Student: One lysine on the target meets the starting binder through packing, a hydrogen bond and a salt bridge all at once. The target is an RsaL-like HTH domain-containing protein from Betaproteobacteria, possibly just one domain of it, and its partner is an 87-residue minibinder.

Target sequence: MKLFEEISNPREIRRKLGLNQHDFWSKVGVTQSGGSRYESGRNMPRPVRELVRLVHIEHIDLTKIKKDDLIVAAMLKSQDPDLYKSLKKAAKAK

Starting binder: SMSAEEREKELVKLFKEFGVAEEEGFDEEAPLKLFRSLPEKKQEVLIKLLKDLLEVEKDGPMKPEAAIKAFYITFALIALDDEEAAQ

Structure prediction before any mutation:
Amino acid sequence: MKLFEEISNPREIRRKLGLNQHDFWSKVGVTQSGGSRYESGRNMPRPVRELVRLVHIEHIDLTKIKKDDLIVAAMLKSQDPDLYKSLKKAAKAK
Amino acid sequence: SMSAEEREKELVKLFKEFGVAEEEGFDEEAPLKLFRSLPEKKQEVLIKLLKDLLEVEKDGPMKPEAAIKAFYITFALIALDDEEAAQ
Repeated sequence: MKLFEEISNPREIRRKLGLNQHDFWSKVGVTQSGGSRYESGRNMPRPVRELVRLVHIEHIDLTKIKKDDLIVAAMLKSQDPDLYKSLKKAAKAK
Repeated sequence: SMSAEEREKELVKLFKEFGVAEEEGFDEEAPLKLFRSLPEKKQEVLIKLLKDLLEVEKDGPMKPEAAIKAFYITFALIALDDEEAAQ
């Protein structure tokens, strides 16, 4: 079963990192005011929630992600799922 | 419910609304081919999530370059998700 751990408390994550709202949310690509509303109870749409997880929990630098690489990974899974699975397993073994 | 042609038309419209279509070197064929390969339910979920993300952007909380990356990340998350099968 592939279930994400849901991010339920972005304020707590931010405080643990020692970041103010501007620095925390700018790395996700969200404005300070938008982030403040999420910390105050506005629902984060799933894509925003995943960005917070990728940036602040998984420590992925969004400035280094290439759009073509994302599309290629998805096409690889669709067109050659056996290769995709073996590459994914190899990546996790690192 | 939307037909397959209507779903593709919505995706192309979203390319424009996020600013993805205006990027230099943009080739819509690759993401359209991938989209066509998805089960109908994944296509519907992707369109809904991108529309939700677009409303976030229109509300002002995202920077333009970040919105384009969020578009591609959302696309990839749905395409790579093993849940929500057509079965």

How should I read the variants?

Tutor: All the structures and binding outcomes here come from computation, and none from measurement. That lysine is the target's Lys77. Each step mutates only the binder and is compared with the current lead, initially the starting design. Mutations carry forward only when predicted binding improves.

Student: The first step pairs Gly60→Gln with Tyr72→Phe. Gly60, in a loop, grazes target Thr31, while Tyr72, in helix 4, rests against target Lys67 and Ile71. What happens?

Tutor: Computed binding goes down, and the variant has no reliable placement on the target. The tyrosine's hydroxyl or the glycine's flexibility may matter, but this step cannot separate them.

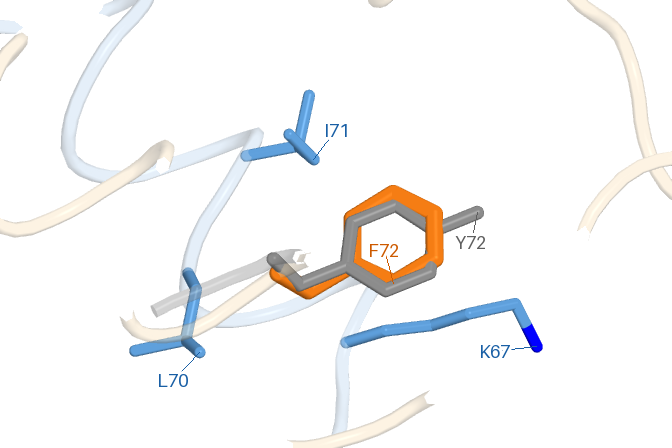
Tyr72→Phe, with the old side chain gray, the new one orange, and target Lys67, Leu70 and Ile71 blue. In every panel, a dashed line is a polar contact in that particular model; a bond that most other predictions lack is treated as absent in the text.

Student: What about Leu80→Tyr? This helix 4 leucine nestles among target Ala74, Lys77 and Tyr84, with a backbone hydrogen bond to Lys77.

Tutor: It is predicted to diminish binding. The new contacts are uncertain, but a long, rigid ring may fit poorly in a space that accommodates leucine.

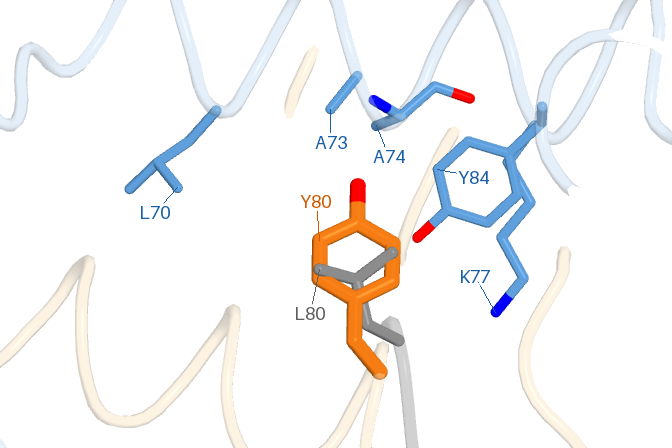
Leu80→Tyr among target Ala74, Lys77 and Tyr84.

Student: Next come Ala76→Trp and Asp82→Glu. Ala76, in helix 4, touches target Leu70, and loop residue Asp82 forms the salt bridge with target Lys77.

Tutor: The pair gives a predicted loss, with no dependable bound structure. Glutamate keeps the charge whereas tryptophan adds considerable bulk, so crowding is the likelier cause, though neither mutation is tested alone.

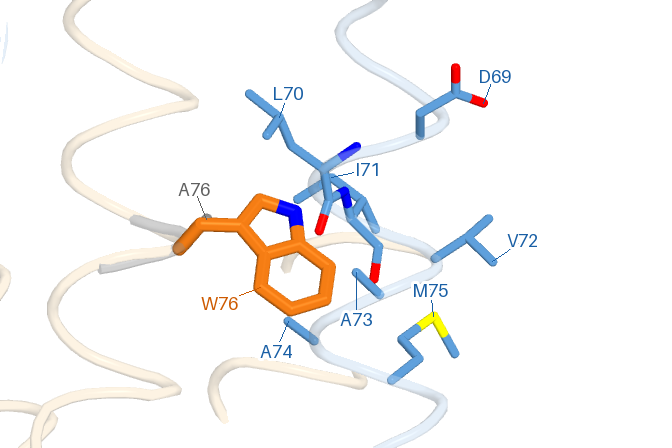
Ala76→Trp, overlaid on the earlier pose, near target Leu70, Ala73 and Ala74.

Student: And Leu49→Ile with Ala79→Glu? Leu49, in helix 3, just brushes target Pro47, and Ala79, in helix 4, has marginal contact with target Ala74 and Lys77.

Tutor: Computed binding falls. The bound arrangement is unresolved, and such faint original contacts do not explain the result.

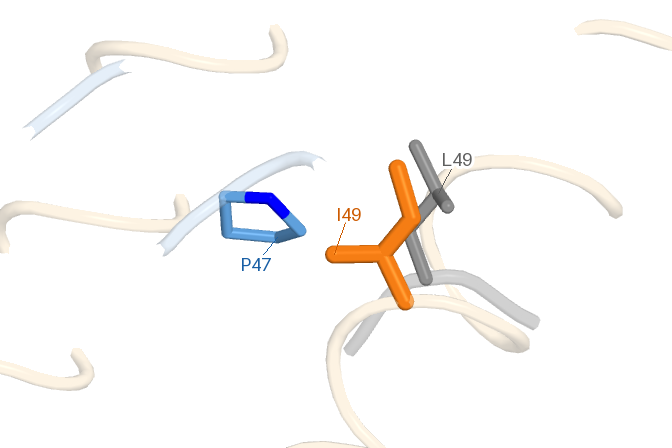
Leu49→Ile, overlaid on the earlier pose, beside target Pro47.

Student: What does Tyr72→Leu do alone, replacing the ring that lies against target Lys67 and Ile71?

Tutor: It brings a predicted loss. No trustworthy complex emerges, but this single mutation suggests that tyrosine offers something beyond hydrophobicity, perhaps its reach, flat face or hydroxyl.

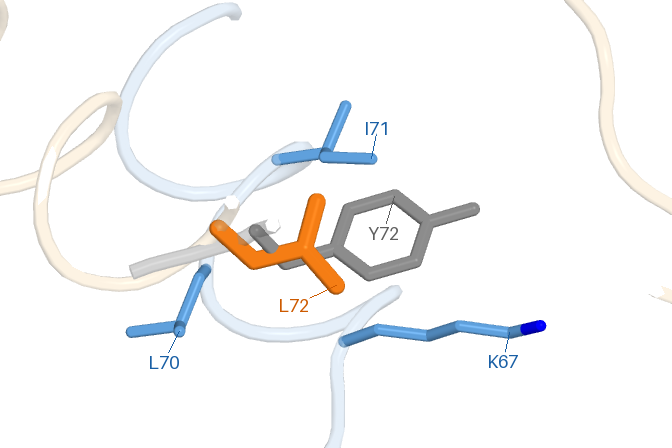
Tyr72→Leu beside target Lys67, Leu70 and Ile71.

Student: How about Ile73→Leu? The helix 4 isoleucine lightly touches target Leu51, Leu54, Leu62 and Leu70.

Tutor: Computed binding goes down, and the leucine's contacts cannot be assigned. The two residues are equal in size but branch differently, so this hydrophobic patch may be sensitive to shape.

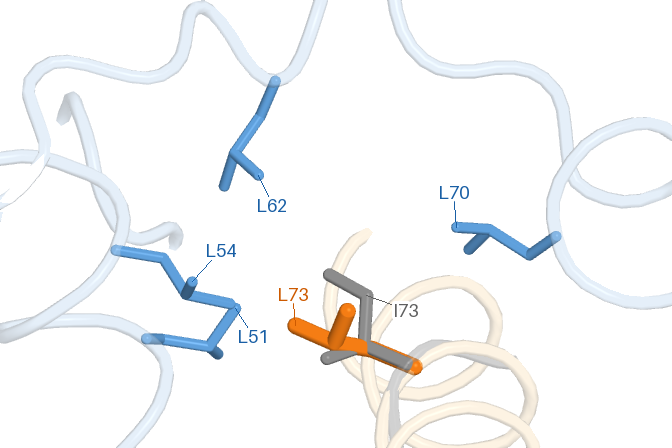
Ile73→Leu among target Leu51, Leu54, Leu62 and Leu70.

Student: Leu77, also in helix 4, lies against target Glu50. What follows from Leu77→Arg?

Tutor: Predicted binding is essentially unchanged, so leucine stays. The arginine forms a salt bridge with Glu50, but the cost of taking charged groups out of water may cancel the benefit.

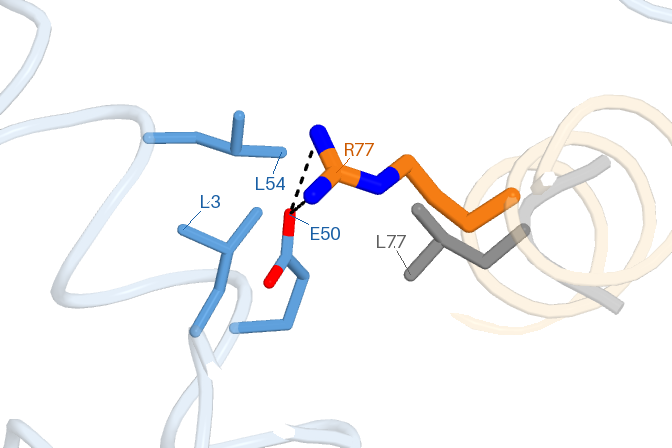
Leu77→Arg near target Leu3, Glu50 and Leu54.

Student: Over in helix 2, Ser37 only just reaches target Ser78. What about Ser37→His?

Tutor: That is predicted to diminish binding, and it leaves the docking uncertain. The ring might be too large there, although the slight original contact offers little explanation.

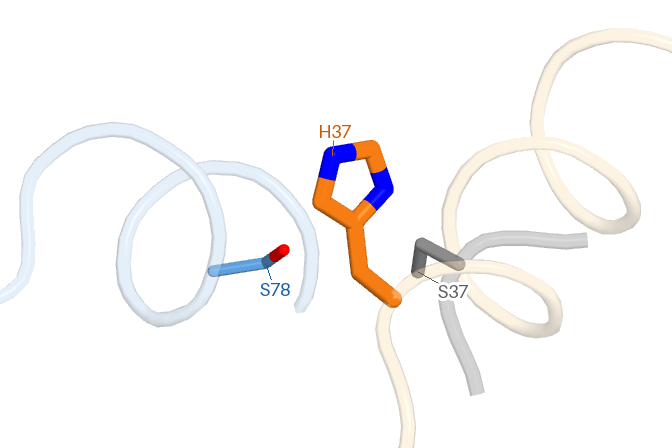
Ser37→His beside target Ser78.

Student: Suppose Val56→Tyr comes with Ala66→Phe. Val56, in helix 3, sits against target Pro45, and Ala66, in helix 4, against target Gly29.

Tutor: The result is a predicted loss, without a well-defined complex. Both mutations put large rings where small residues meet target loops, so either could push the surfaces apart.

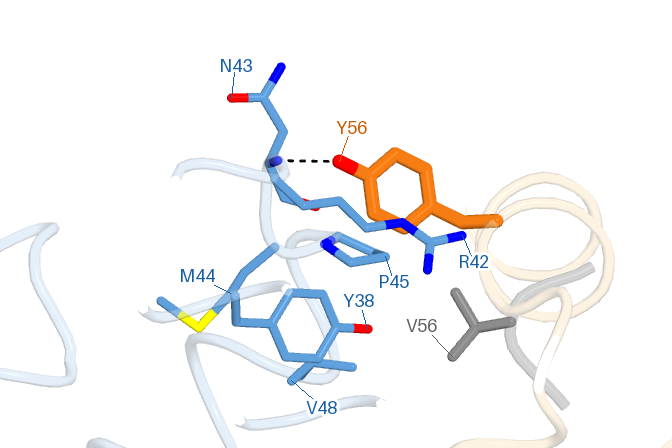
Val56→Tyr near target Tyr38, Pro45 and Val48.

Student: What of Ala30→Lys with Leu80→Arg? Ala30, in helix 2, skims target Ile71 and Met75, and Leu80 has its niche by target Ala74, Lys77 and Tyr84.

Tutor: Computed binding drops, and the new geometry is unclear. Both add positive charge near nonpolar surface, and Lys77 could repel the arginine. As with tyrosine, position 80 may also simply fit leucine better, but either mutation could be responsible.

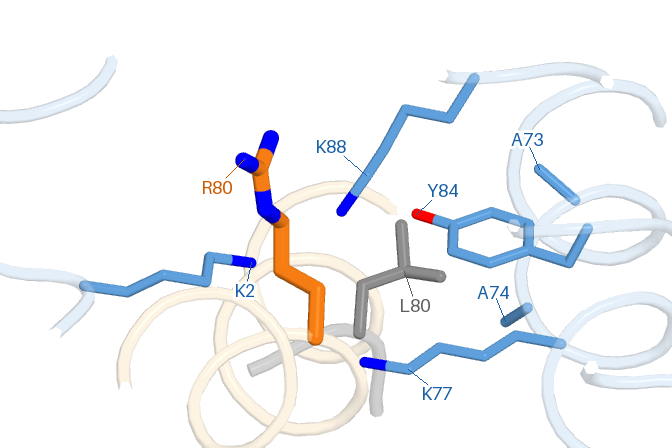
Leu80→Arg, overlaid on the earlier pose, near target Ala74, Lys77 and Tyr84.

Student: Now Glu23→Gln and Leu34→Trp. Glu23, in a loop, makes a salt bridge with target Lys67, and Leu34, in helix 2, presses on target Ala74 and Met75.

Tutor: Together they are predicted to diminish binding. With no credible pose to inspect, both the missing negative charge and the added bulk are plausible causes.

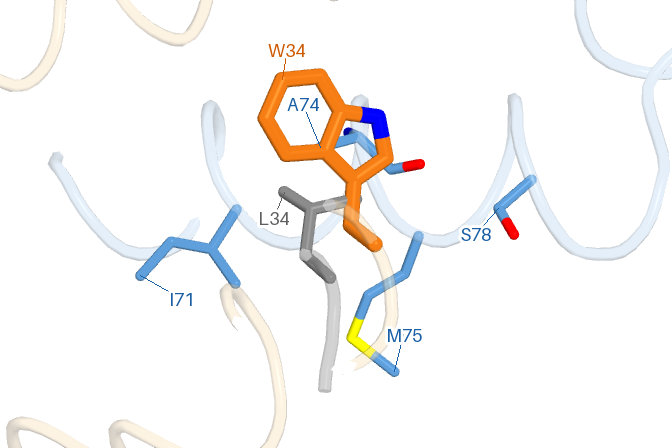
Leu34→Trp near target Ile71, Ala74, Met75 and Ser78.

Student: And Leu34→Phe by itself, at that same contact with target Ala74 and Met75?

Tutor: It also gives a predicted loss. The ring's position is uncertain, but both aromatic variants fit the idea that this patch prefers a smaller aliphatic side chain.

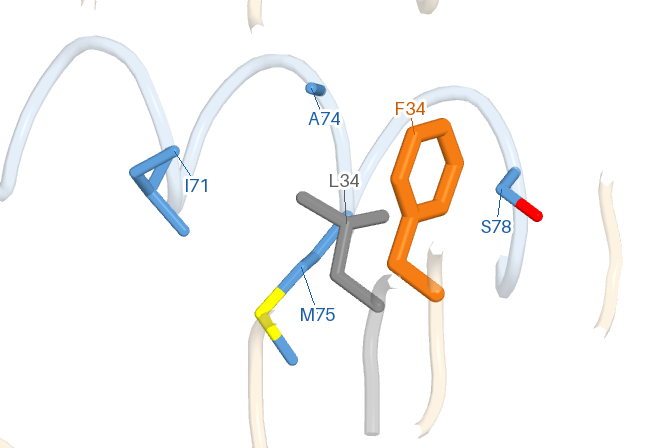
Leu34→Phe near target Ile71, Ala74, Met75 and Ser78.

Student: Lys69, in helix 4, hydrogen-bonds to the backbone of target Leu62 and Ile65 and leans on Leu62. What does Lys69→Val do?

Tutor: Computed binding goes down, with no settled placement for the binder. Valine's short side chain cannot donate hydrogen bonds, which probably costs an anchor on the target's backbone.

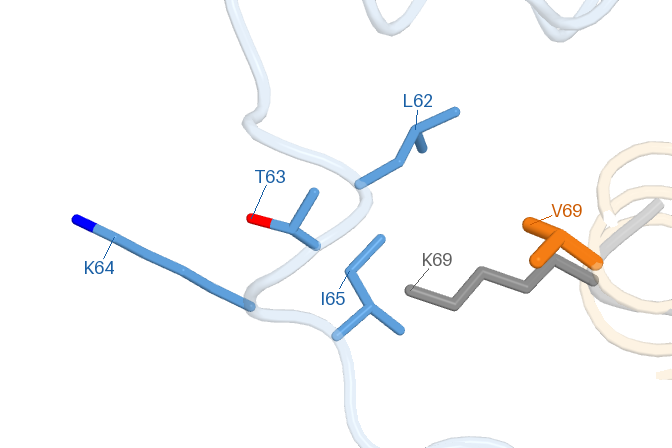
Lys69→Val beside target Leu62 and Ile65.

Student: What about Leu49→Asp with Met62→Ser? Leu49 brushes target Pro47, and the binder's loop residue Met62 covers target Gly29 and Val30.

Tutor: That is a large predicted gain, and the variant becomes the current lead, carrying both mutations forward. Asp49 fits against target Arg46 and Pro47 and forms a salt bridge with Arg46. Binder Ser62 has no steady target contact, while binder Asp52 now meets target Pro45. The new charge pair is an appealing explanation, but removing the methionine may contribute too.

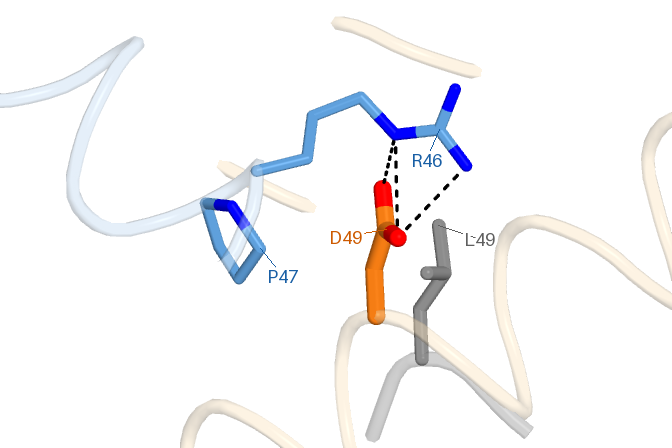
Leu49→Asp beside target Arg46 and Pro47.

Student: In this lead, Val56 contacts target Val30 and Val48. How does Val56→Asp fare?

Tutor: Computed binding falls sharply. The variant cannot be placed with confidence, but a carboxylate between two valines would probably shed water without finding a compensating partner.

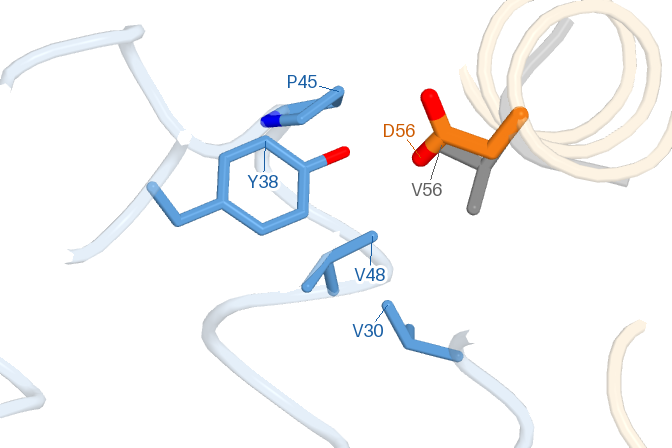
Val56→Asp, overlaid on the earlier pose, near target Val30, Pro45 and Val48.

Student: What if Asp49→Glu accompanies Val56→Asp? That changes both the partner of target Arg46 and Pro47 and the contact with target Val30 and Val48.

Tutor: The predicted loss is again large, and the contacts are unresolved. Val56→Asp alone already does that much harm, so this says little about glutamate at position 49.

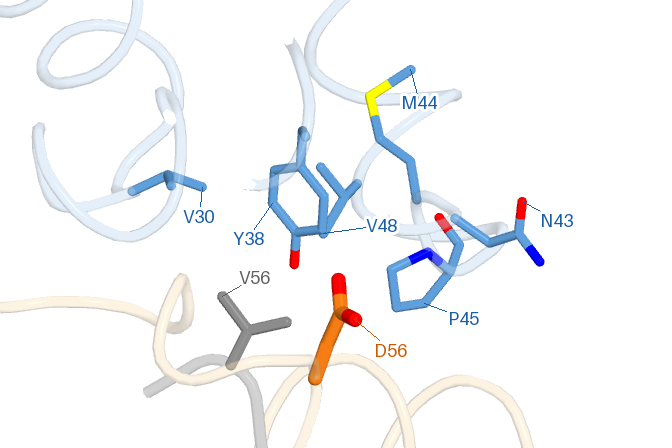
Val56→Asp in the double variant, overlaid on the earlier pose, near target Val30, Tyr38 and Val48.

Student: Loop residue Pro61 makes only glancing contact with target Thr31 in the current lead. What happens with Pro61→Gly?

Tutor: It is predicted to boost binding greatly, and it joins the current lead. Gly61 makes a backbone-to-backbone hydrogen bond with Thr31, as proline does in the starting design. The binder also gains backbone hydrogen bonds from Gly60 to target Thr31 and from Asp59 to target Arg37, and its Ala66 returns to target Gly29. Binder Glu23 and Asp49 lose their packing against target Lys67 and Arg46, respectively, but keep the salt bridges. Glycine probably frees the loop to settle along the target in a shape that proline restricts.

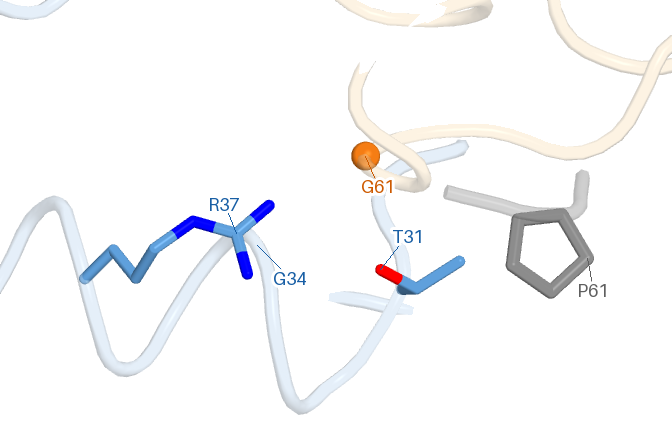
Pro61→Gly, with the old binder overlaid on the new pose, near target Thr31, Gly34 and Arg37.

Student: How about Tyr72→Gln with Ile73→Trp? Tyr72 still lies on target Lys67 and Ile71, and Ile73 now sits against target Leu51 and Leu62.

Tutor: Computed binding goes down steeply, with no convincing bound structure. Glutamine removes the ring and tryptophan may overfill the leucine patch. Earlier single mutations suggest that both positions are sensitive, so neither takes sole blame.

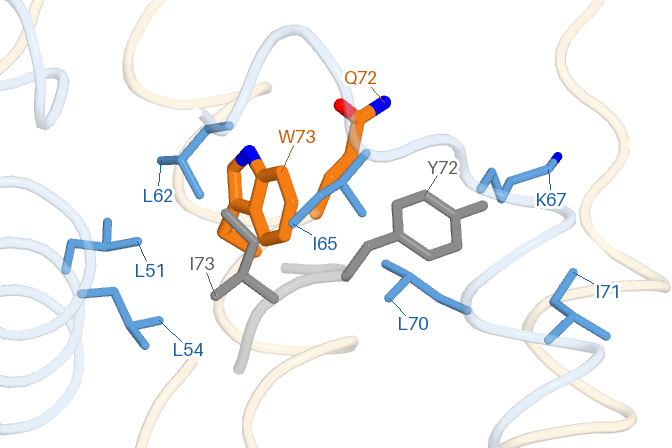
Ile73→Trp and Tyr72→Gln near target Leu51, Leu62, Lys67 and Ile71.

Student: And Lys69→Asp, where the lysine still bonds to the backbone of target Leu62 and Ile65?

Tutor: That gives a predicted loss. Aspartate merely grazes target Lys67, and the hydrogen bonds and packing are gone. Like valine, it lacks the long reach and donor group that this site seems to need.

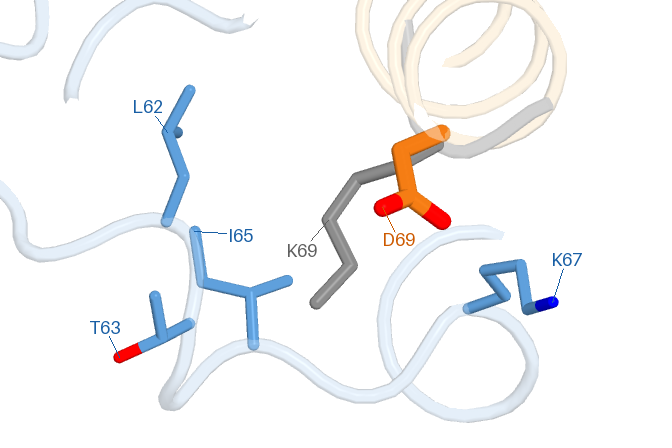
Lys69→Asp near target Leu62, Ile65 and Lys67.

Student: Which design comes out best overall?

Tutor: The one carrying Leu49→Asp, Pro61→Gly and Met62→Ser. Its predicted binding is far better than the starting design's, and its interface is modelled with confidence.

Final binder: SMSAEEREKELVKLFKEFGVAEEEGFDEEAPLKLFRSLPEKKQEVLIKDLKDLLEVEKDGGSKPEAAIKAFYITFALIALDDEEAAQ

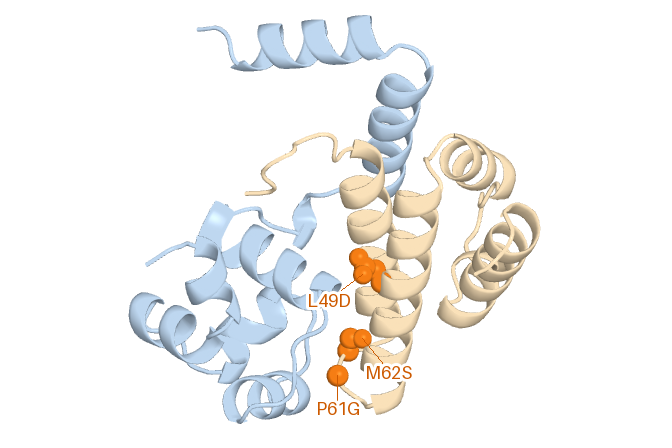
The whole final complex, with the target pale blue, the binder pale orange, and side chains that differ from the start as orange spheres.

Student: So what does this target want from a binder?

Tutor: The predictions favor a closely fitted helix 4. That means Lys69 donating hydrogen bonds to the target's backbone, Tyr72 against target Lys67 and Ile71, Ile73 on the leucine patch, and Leu80 beside target Lys77 and Tyr84. Binder position 77 accepts either leucine or arginine. In helix 2, they favor aliphatic Leu34 and small Ser37, which in the final design hydrogen-bonds to target Ser78.

They also favor a flexible Gly61, with the loop's backbone bonding to target Thr31. The evidence is less direct for acidic residues facing target Arg46, Lys67 and Lys77, for serine at binder position 62, and for alanines at binder positions 66 and 76, since those sites change only in pairs.

The changes to avoid, by these predictions, are aromatic rings at binder positions 34 and 80, a negative charge at 56, and short replacements for Lys69. Even a swap as mild as Ile73→Leu lowers computed binding.